Interviewer: What surface does the binder cover on this target, a dinitrogenase iron-molybdenum cofactor biosynthesis domain-containing protein?

Designer: A helical face, with a hydrophobic patch bordered by lysines on one side and a mostly acidic stretch on the other. All the structures and binding outcomes here come from computation, not measurement.

Interviewer: The target sequence is: MKVAFPTEDGKTVSKHFGRSNYFLIYDTETKEKKLVENPHGKQRDVMGHVKLLKLLLKEGVSKVVCWNIGMRMREDLKEAGIKVELTDELDIPKCLGDKT

The starting design, a 66-residue minibinder, is: HEILTRGQAEDLRRELMRRLRAAGVSETEVRLAGRLFHRLASGPEPKTVAQAKDFMNQLLAVFFAQ

Here is the predicted structure of the unmutated complex.
């Protein structure tokens, strides 16, 4: 499955789900990581929101993990079949179960 | 110029969804597009018919892309 984390640096969960500049997309089966630009980070309007949702669908993301998320975005992700998991752990390697 | 009525907004939403279905867009994406259009058209500020058609065309462009 593919999991997306909002981030600025690929290492830390951004507290601003829809406004981060990037998403880290992690494939739990292949262990591959992909850093993609967030179209909503550059276009902070309704169409940026739409482009973000389409990006996650195109990448095959099935779950997002974030610290906080707006109610509208959460509802839209649910409608798109993408699960939302809230986390207090902001270190992405720890979220993935990576060991030092 | 013309202020969008609730009935006109529903007609445009149904037409958006019809065109997406006809183009083979998945039902999940069709319903998502319809929901997003409804939210754009139902905001607290009045919209014009021209603005609503522009929203529809932008949504078509995003969802037709794949």
């Amino acid at each position: 499955m593919k999991v997306a984390f909002p981030t600025e640096d690929g290492k830390t969960v951004s507290k601003h789900f829809g406004r981060s500049n990037y998403f880290l997309i992690y494939d739990t089966e292949t262990k591959e990581k992909k850093l993609v630009e967030n179209p909503h980070g550059k276009q902070r309007d309704v169409m940026g929101h739409v482009k973000l949702l389409k990006l996650l669908l195109k990448e095959g993301v099935s779950k997002v993990v974030c610290w906080n998320i707006g109610m509208r975005m959460r509802e839209d992700l649910k409608e798109a079949g993408i699960k939302v998991e809230l986390t207090d752990e902001l270190d992405i390697p720890k979220c993935l179960g990576d060991k030092t | 110029h013309e202020i969008l009525t609730r009935g006109q907004a529903e007609d445009l939403r149904r037409e958006l969804m019809r065109r997406l279905r006809a183009a083979g867009v998945s039902e999940t994406e069709v319903r998502l597009a319809g929901r997003l259009f409804h939210r754009l058209a139902s905001g607290p500020e009045p919209k014009t018919v021209a603005q609503a058609k522009d929203f529809m065309n932008q949504l078509l462009a995003v969802f037709f892309a794949q």

With that as the parent sequence, what does the binder swap Leu32→Arg do?

Designer: Predicted binding is reduced. Leu32, on the binder's second helix, packs against target Leu53, whereas the mutant has no reliable docked position. A charged side chain probably suits that greasy spot poorly.

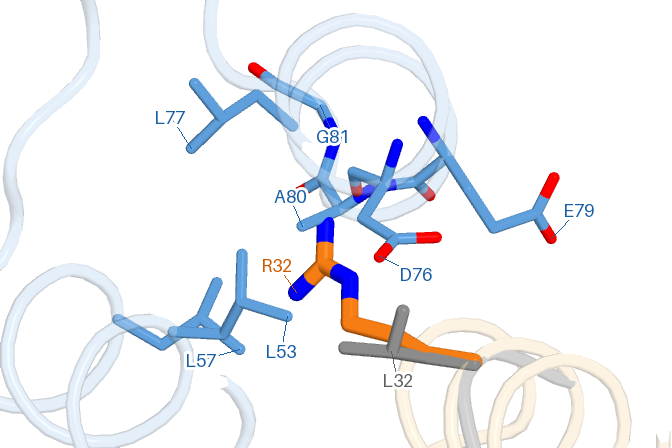
Leu32→Arg overlaid on the parent's pose near target Leu53 and Ala80, with the old side chain gray, the new one orange and target residues blue. Throughout, dashed lines are the polar contacts of just the one model drawn; the discussion ignores those that don't recur across predictions.

Interviewer: And Leu59→Glu?

Designer: It comes out behind in the prediction. Leu59, on the third helix, rests on target Val50. The mutant's placement is uncertain, but burying a carboxylate against valine would likely be costly.

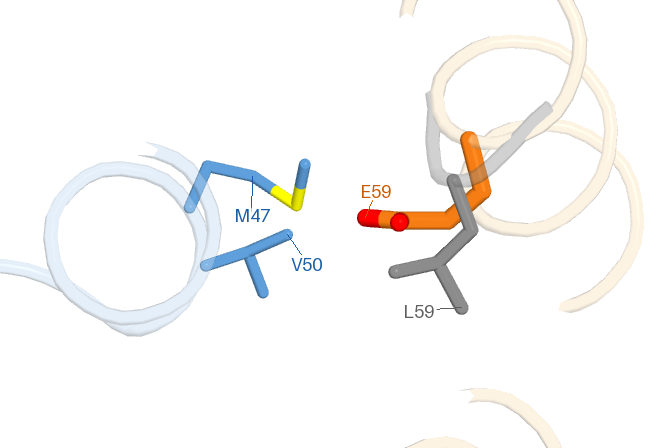
Leu59→Glu overlaid on the parent's pose, beside target Met47 and Val50.

Interviewer: What about Leu32→Ile/Val62→Gln?

Designer: Predicted binding drops, and no dependable complex emerges. In the parent, Val62 on the third helix lies against target Val50, Lys51 and Lys54. Glutamine adds polarity there while isoleucine reshapes the side chain facing Leu53, so either could be responsible.

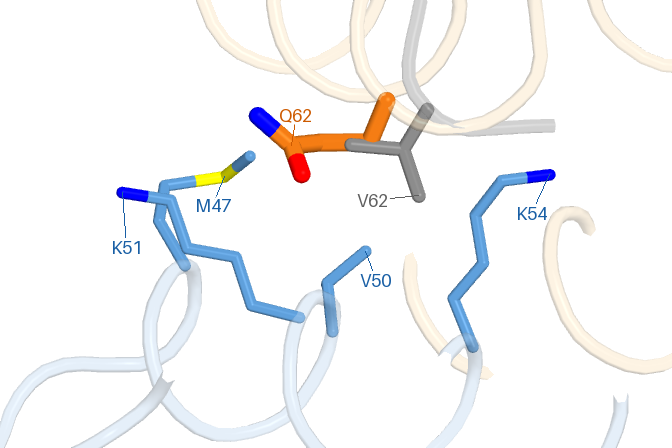
Val62→Gln with target Val50, Lys51 and Lys54.

Interviewer: How does Leu32→Phe fare?

Designer: It falls behind in the prediction, with its docking unresolved. Phenylalanine is hydrophobic too, so the site by target Leu53 seems to need leucine's size and shape as well.

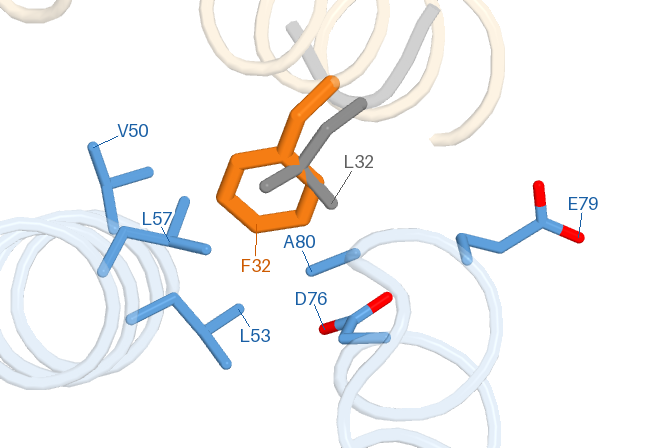
Leu32→Phe among target Leu53, Leu57 and Ala80.

Interviewer: And Arg35→His?

Designer: Predicted binding is greatly improved. Arg35, on the second helix, forms salt bridges with target Glu75 and Asp76 and leans on Glu79. Histidine instead packs against both glutamates and hydrogen-bonds to Asp76. Elsewhere, binder Leu32 gains contact with target Ala80 and binder Phe55 with target Val46 and Met47, while binder Leu40 leaves Val46. The compact ring may let the helices seat better. This mutant becomes the parent sequence.

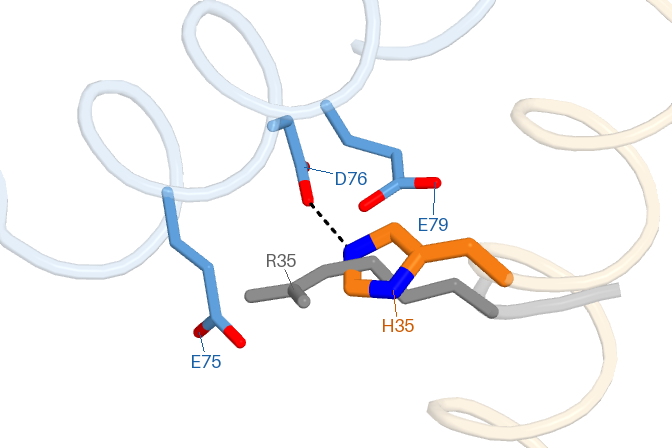
Arg35→His beside target Glu75, Asp76 and Glu79.

Interviewer: What happens with Arg31→Ser/Leu36→Arg?

Designer: It comes out far behind in the prediction, with no trustworthy placement. Both sit on the second helix, where Arg31 now only grazes target Glu79 but Leu36 packs on Val50 and Leu53. I suspect the charge introduced into that hydrophobic patch, though the swaps aren't tested separately.

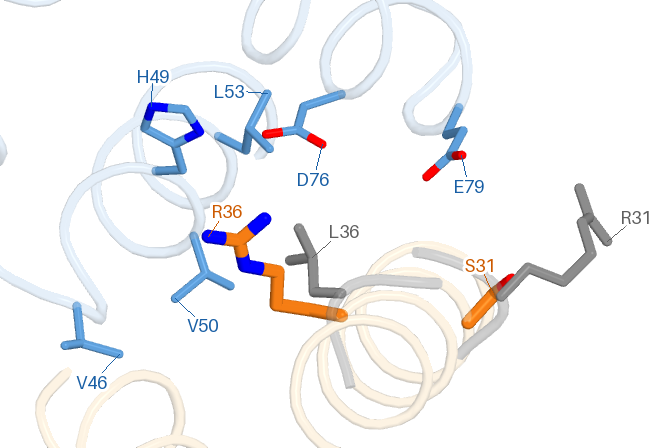
Arg31→Ser/Leu36→Arg with target Val50, Leu53 and Glu79.

Interviewer: And Leu32→Pro?

Designer: Predicted binding is sharply reduced. The parent's leucine touches target Leu53, Glu79 and Ala80, and the mutant cannot be placed with confidence. Proline probably loses that fit and distorts the helix too.

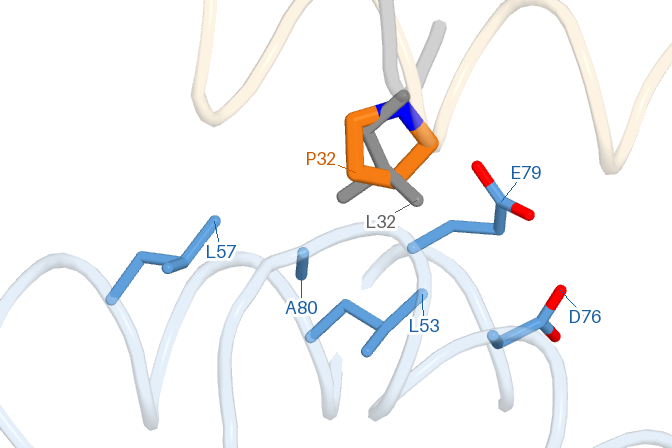
Leu32→Pro near target Leu53, Glu79 and Ala80.

Interviewer: What does Gln58→Arg do?

Designer: Predicted binding is essentially unchanged. Either side chain packs from the third helix onto target Met47, presumably through its carbon stem, so the tip seems to matter little. The parent keeps glutamine.

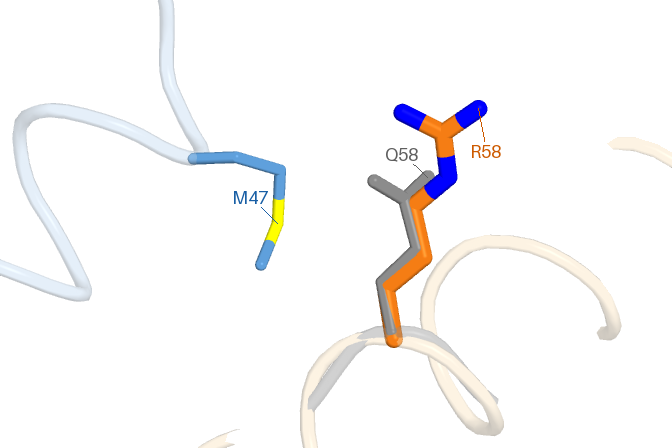
Gln58→Arg beside target Met47.

Interviewer: How about Leu59→Asn?

Designer: That mutant trails far behind in the prediction and finds no convincing pose. Asparagine is neutral, so this and the glutamate result suggest that the problem is losing leucine's nonpolar cover over target Val50.

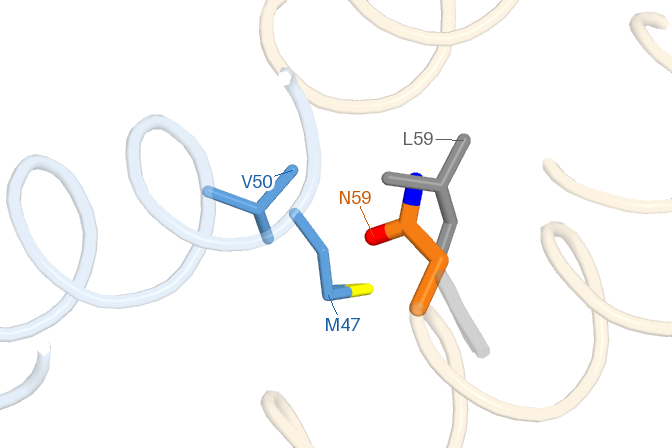
Leu59→Asn with target Met47 and Val50.

Interviewer: And Arg39→Ser?

Designer: Predicted binding stays about level. Arg39, on the second helix, makes a salt bridge with target Asp76 but also lies against the like-charged Arg72. Serine loses the bridge and hardly reaches Arg72, while binder His35 gains packing on Asp76. Lost attraction and relieved repulsion may cancel. The parent is retained.

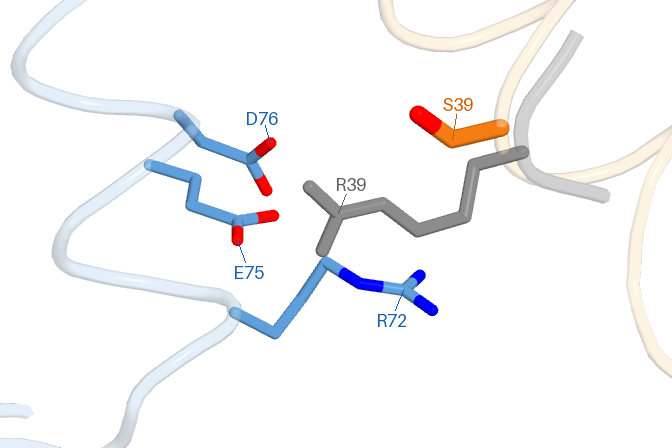
Arg39→Ser facing target Arg72, Glu75 and Asp76.

Interviewer: What about Arg39→Tyr?

Designer: Here predicted binding is reduced. Tyrosine still packs on target Arg72 but has no salt bridge to Asp76. Serine lacks that bridge too, so its loss alone can't be the explanation. Perhaps the bulky ring sits awkwardly among these charges.

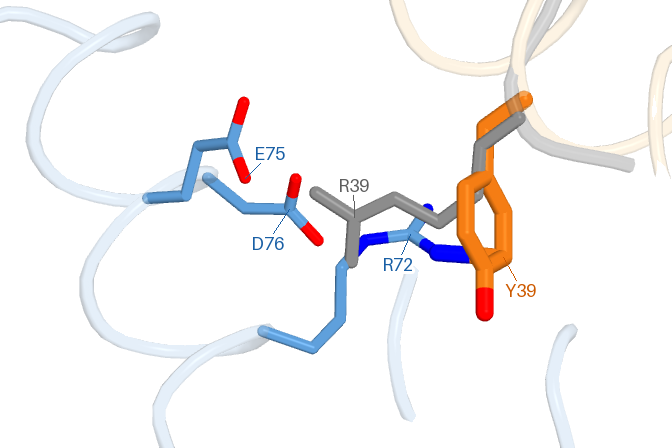
Arg39→Tyr facing target Arg72, Glu75 and Asp76.

Interviewer: And Leu59→Trp/Val62→Glu?

Designer: The prediction puts it far behind, without a credible binding position. Both original residues pack on target Val50. Tryptophan may crowd it, and glutamate brings charge beside it, despite the lysines nearby. I can't divide the blame.

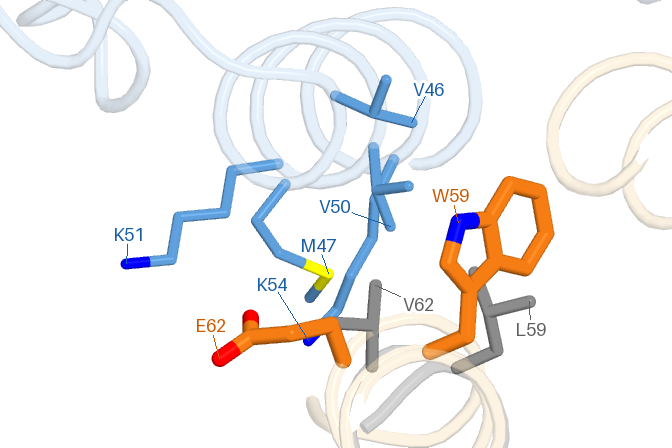
Leu59→Trp/Val62→Glu around target Val50, Lys51 and Lys54.

Interviewer: What comes of Leu40→Trp/Pro46→Glu?

Designer: It comes out far ahead in the prediction. Neither binder position, 40 on the second helix or 46 in a loop, touches the target consistently before or after. Binder Glu29 even loses its packing on target Lys54, and binder Leu32 its contact with Ala80. The contacts don't explain the gain, which might arise within the binder's own fold. Both swaps enter the parent sequence.

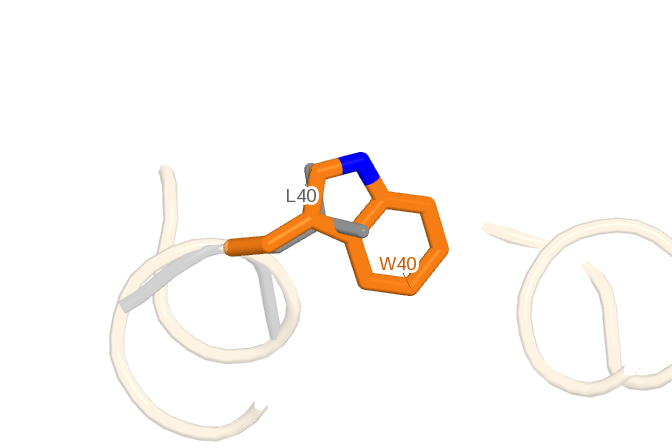
Leu40→Trp, with no target residue close enough to draw.

Interviewer: And Arg31→Asn/Phe63→Trp?

Designer: Predicted binding is reduced. Position 31 only brushes target Glu79 either way. On the third helix, tryptophan keeps Phe63's contact with target Val50 and adds Lys54. That extra contact doesn't account for a decline, and neither swap is isolated.

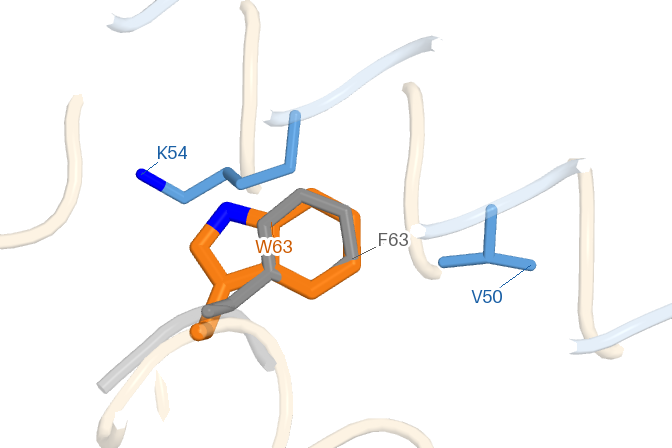
Phe63→Trp beside target Val50 and Lys54.

Interviewer: How does Glu29→Asn/Ala65→Ser do?

Designer: Predicted binding falls steeply. Glu29, on the second helix, forms a salt bridge with target Lys54 and packs on Leu57, while the shorter, neutral asparagine scarcely reaches either. In the binder's tail, serine loses Ala65's faint touch on Lys54. Binder Phe63 also leaves target Val50, although binder Leu32 regains Ala80. The lost salt bridge is a plausible cause, but the swaps come together.

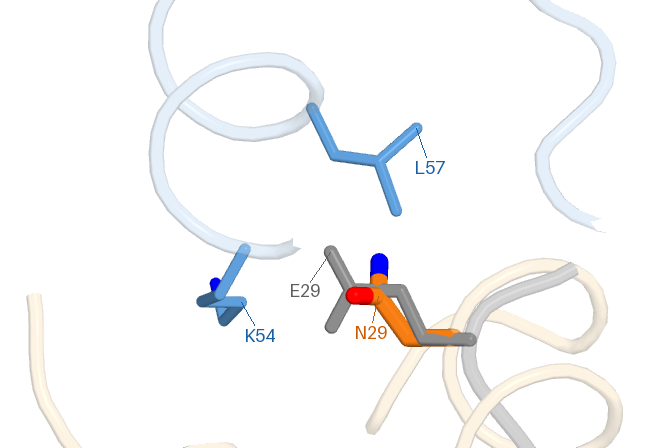
Glu29→Asn with target Lys54 and Leu57.

Interviewer: And Leu60→Met/Phe64→Met?

Designer: Predicted binding is improved, and both swaps are carried forward. These third-helix positions make no lasting target contact before or after, so the interface offers no explanation. Flexible methionines might adjust the binder's internal packing.

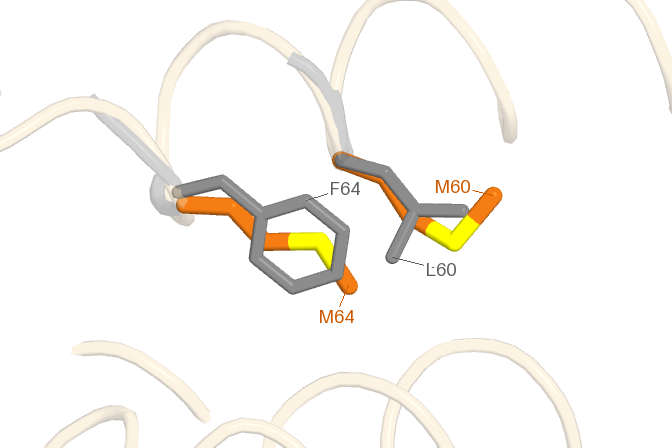
Leu60→Met/Phe64→Met, with no target residue near enough to show.

Interviewer: Which design is best overall?

Designer: That one, carrying Arg35→His/Leu40→Trp/Pro46→Glu/Leu60→Met/Phe64→Met. It is far ahead of the start in the prediction, with a confidently modelled interface.

Its sequence is: HEILTRGQAEDLRRELMRRLRAAGVSETEVRLAGHLFHRWASGPEEKTVAQAKDFMNQLMAVFMAQ

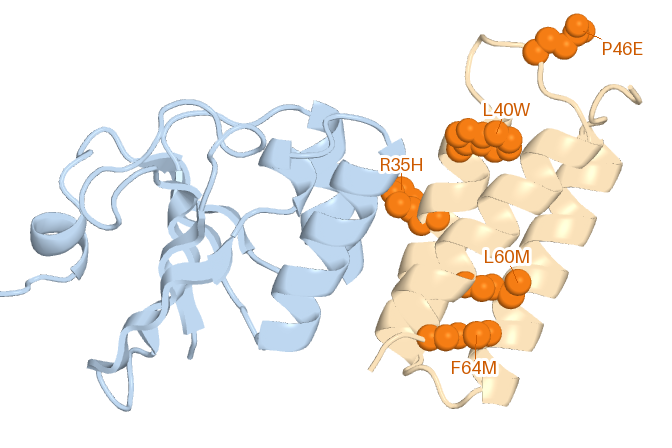
The whole final complex, with the target pale blue, the binder pale orange and side chains that differ from the start as orange spheres.

Interviewer: So what does this target want from a binder?

Designer: The predictions favor a close-fitting hydrophobic center. Binder Leu32 and Leu36 cover target Leu53, while binder Leu36, Leu59, Val62 and Phe63 surround target Val50. Binder Phe55 extends that cover to target Val46 and Met47. The evidence is firmest for leucine at 32 and 59, since the other central positions change only in pairs or not at all.

At the edges, the predictions favor histidine at binder position 35, against target Glu75, Asp76 and Glu79, and probably glutamate at 29, opposite target Lys54. Binder position 58 accepts glutamine or arginine, and 39 accepts arginine or serine but fares worse with tyrosine. The paired swaps away from the interface are favored too, for reasons the contacts don't reveal. What to avoid, by these predictions, is charge, polarity, proline or extra bulk in the hydrophobic center.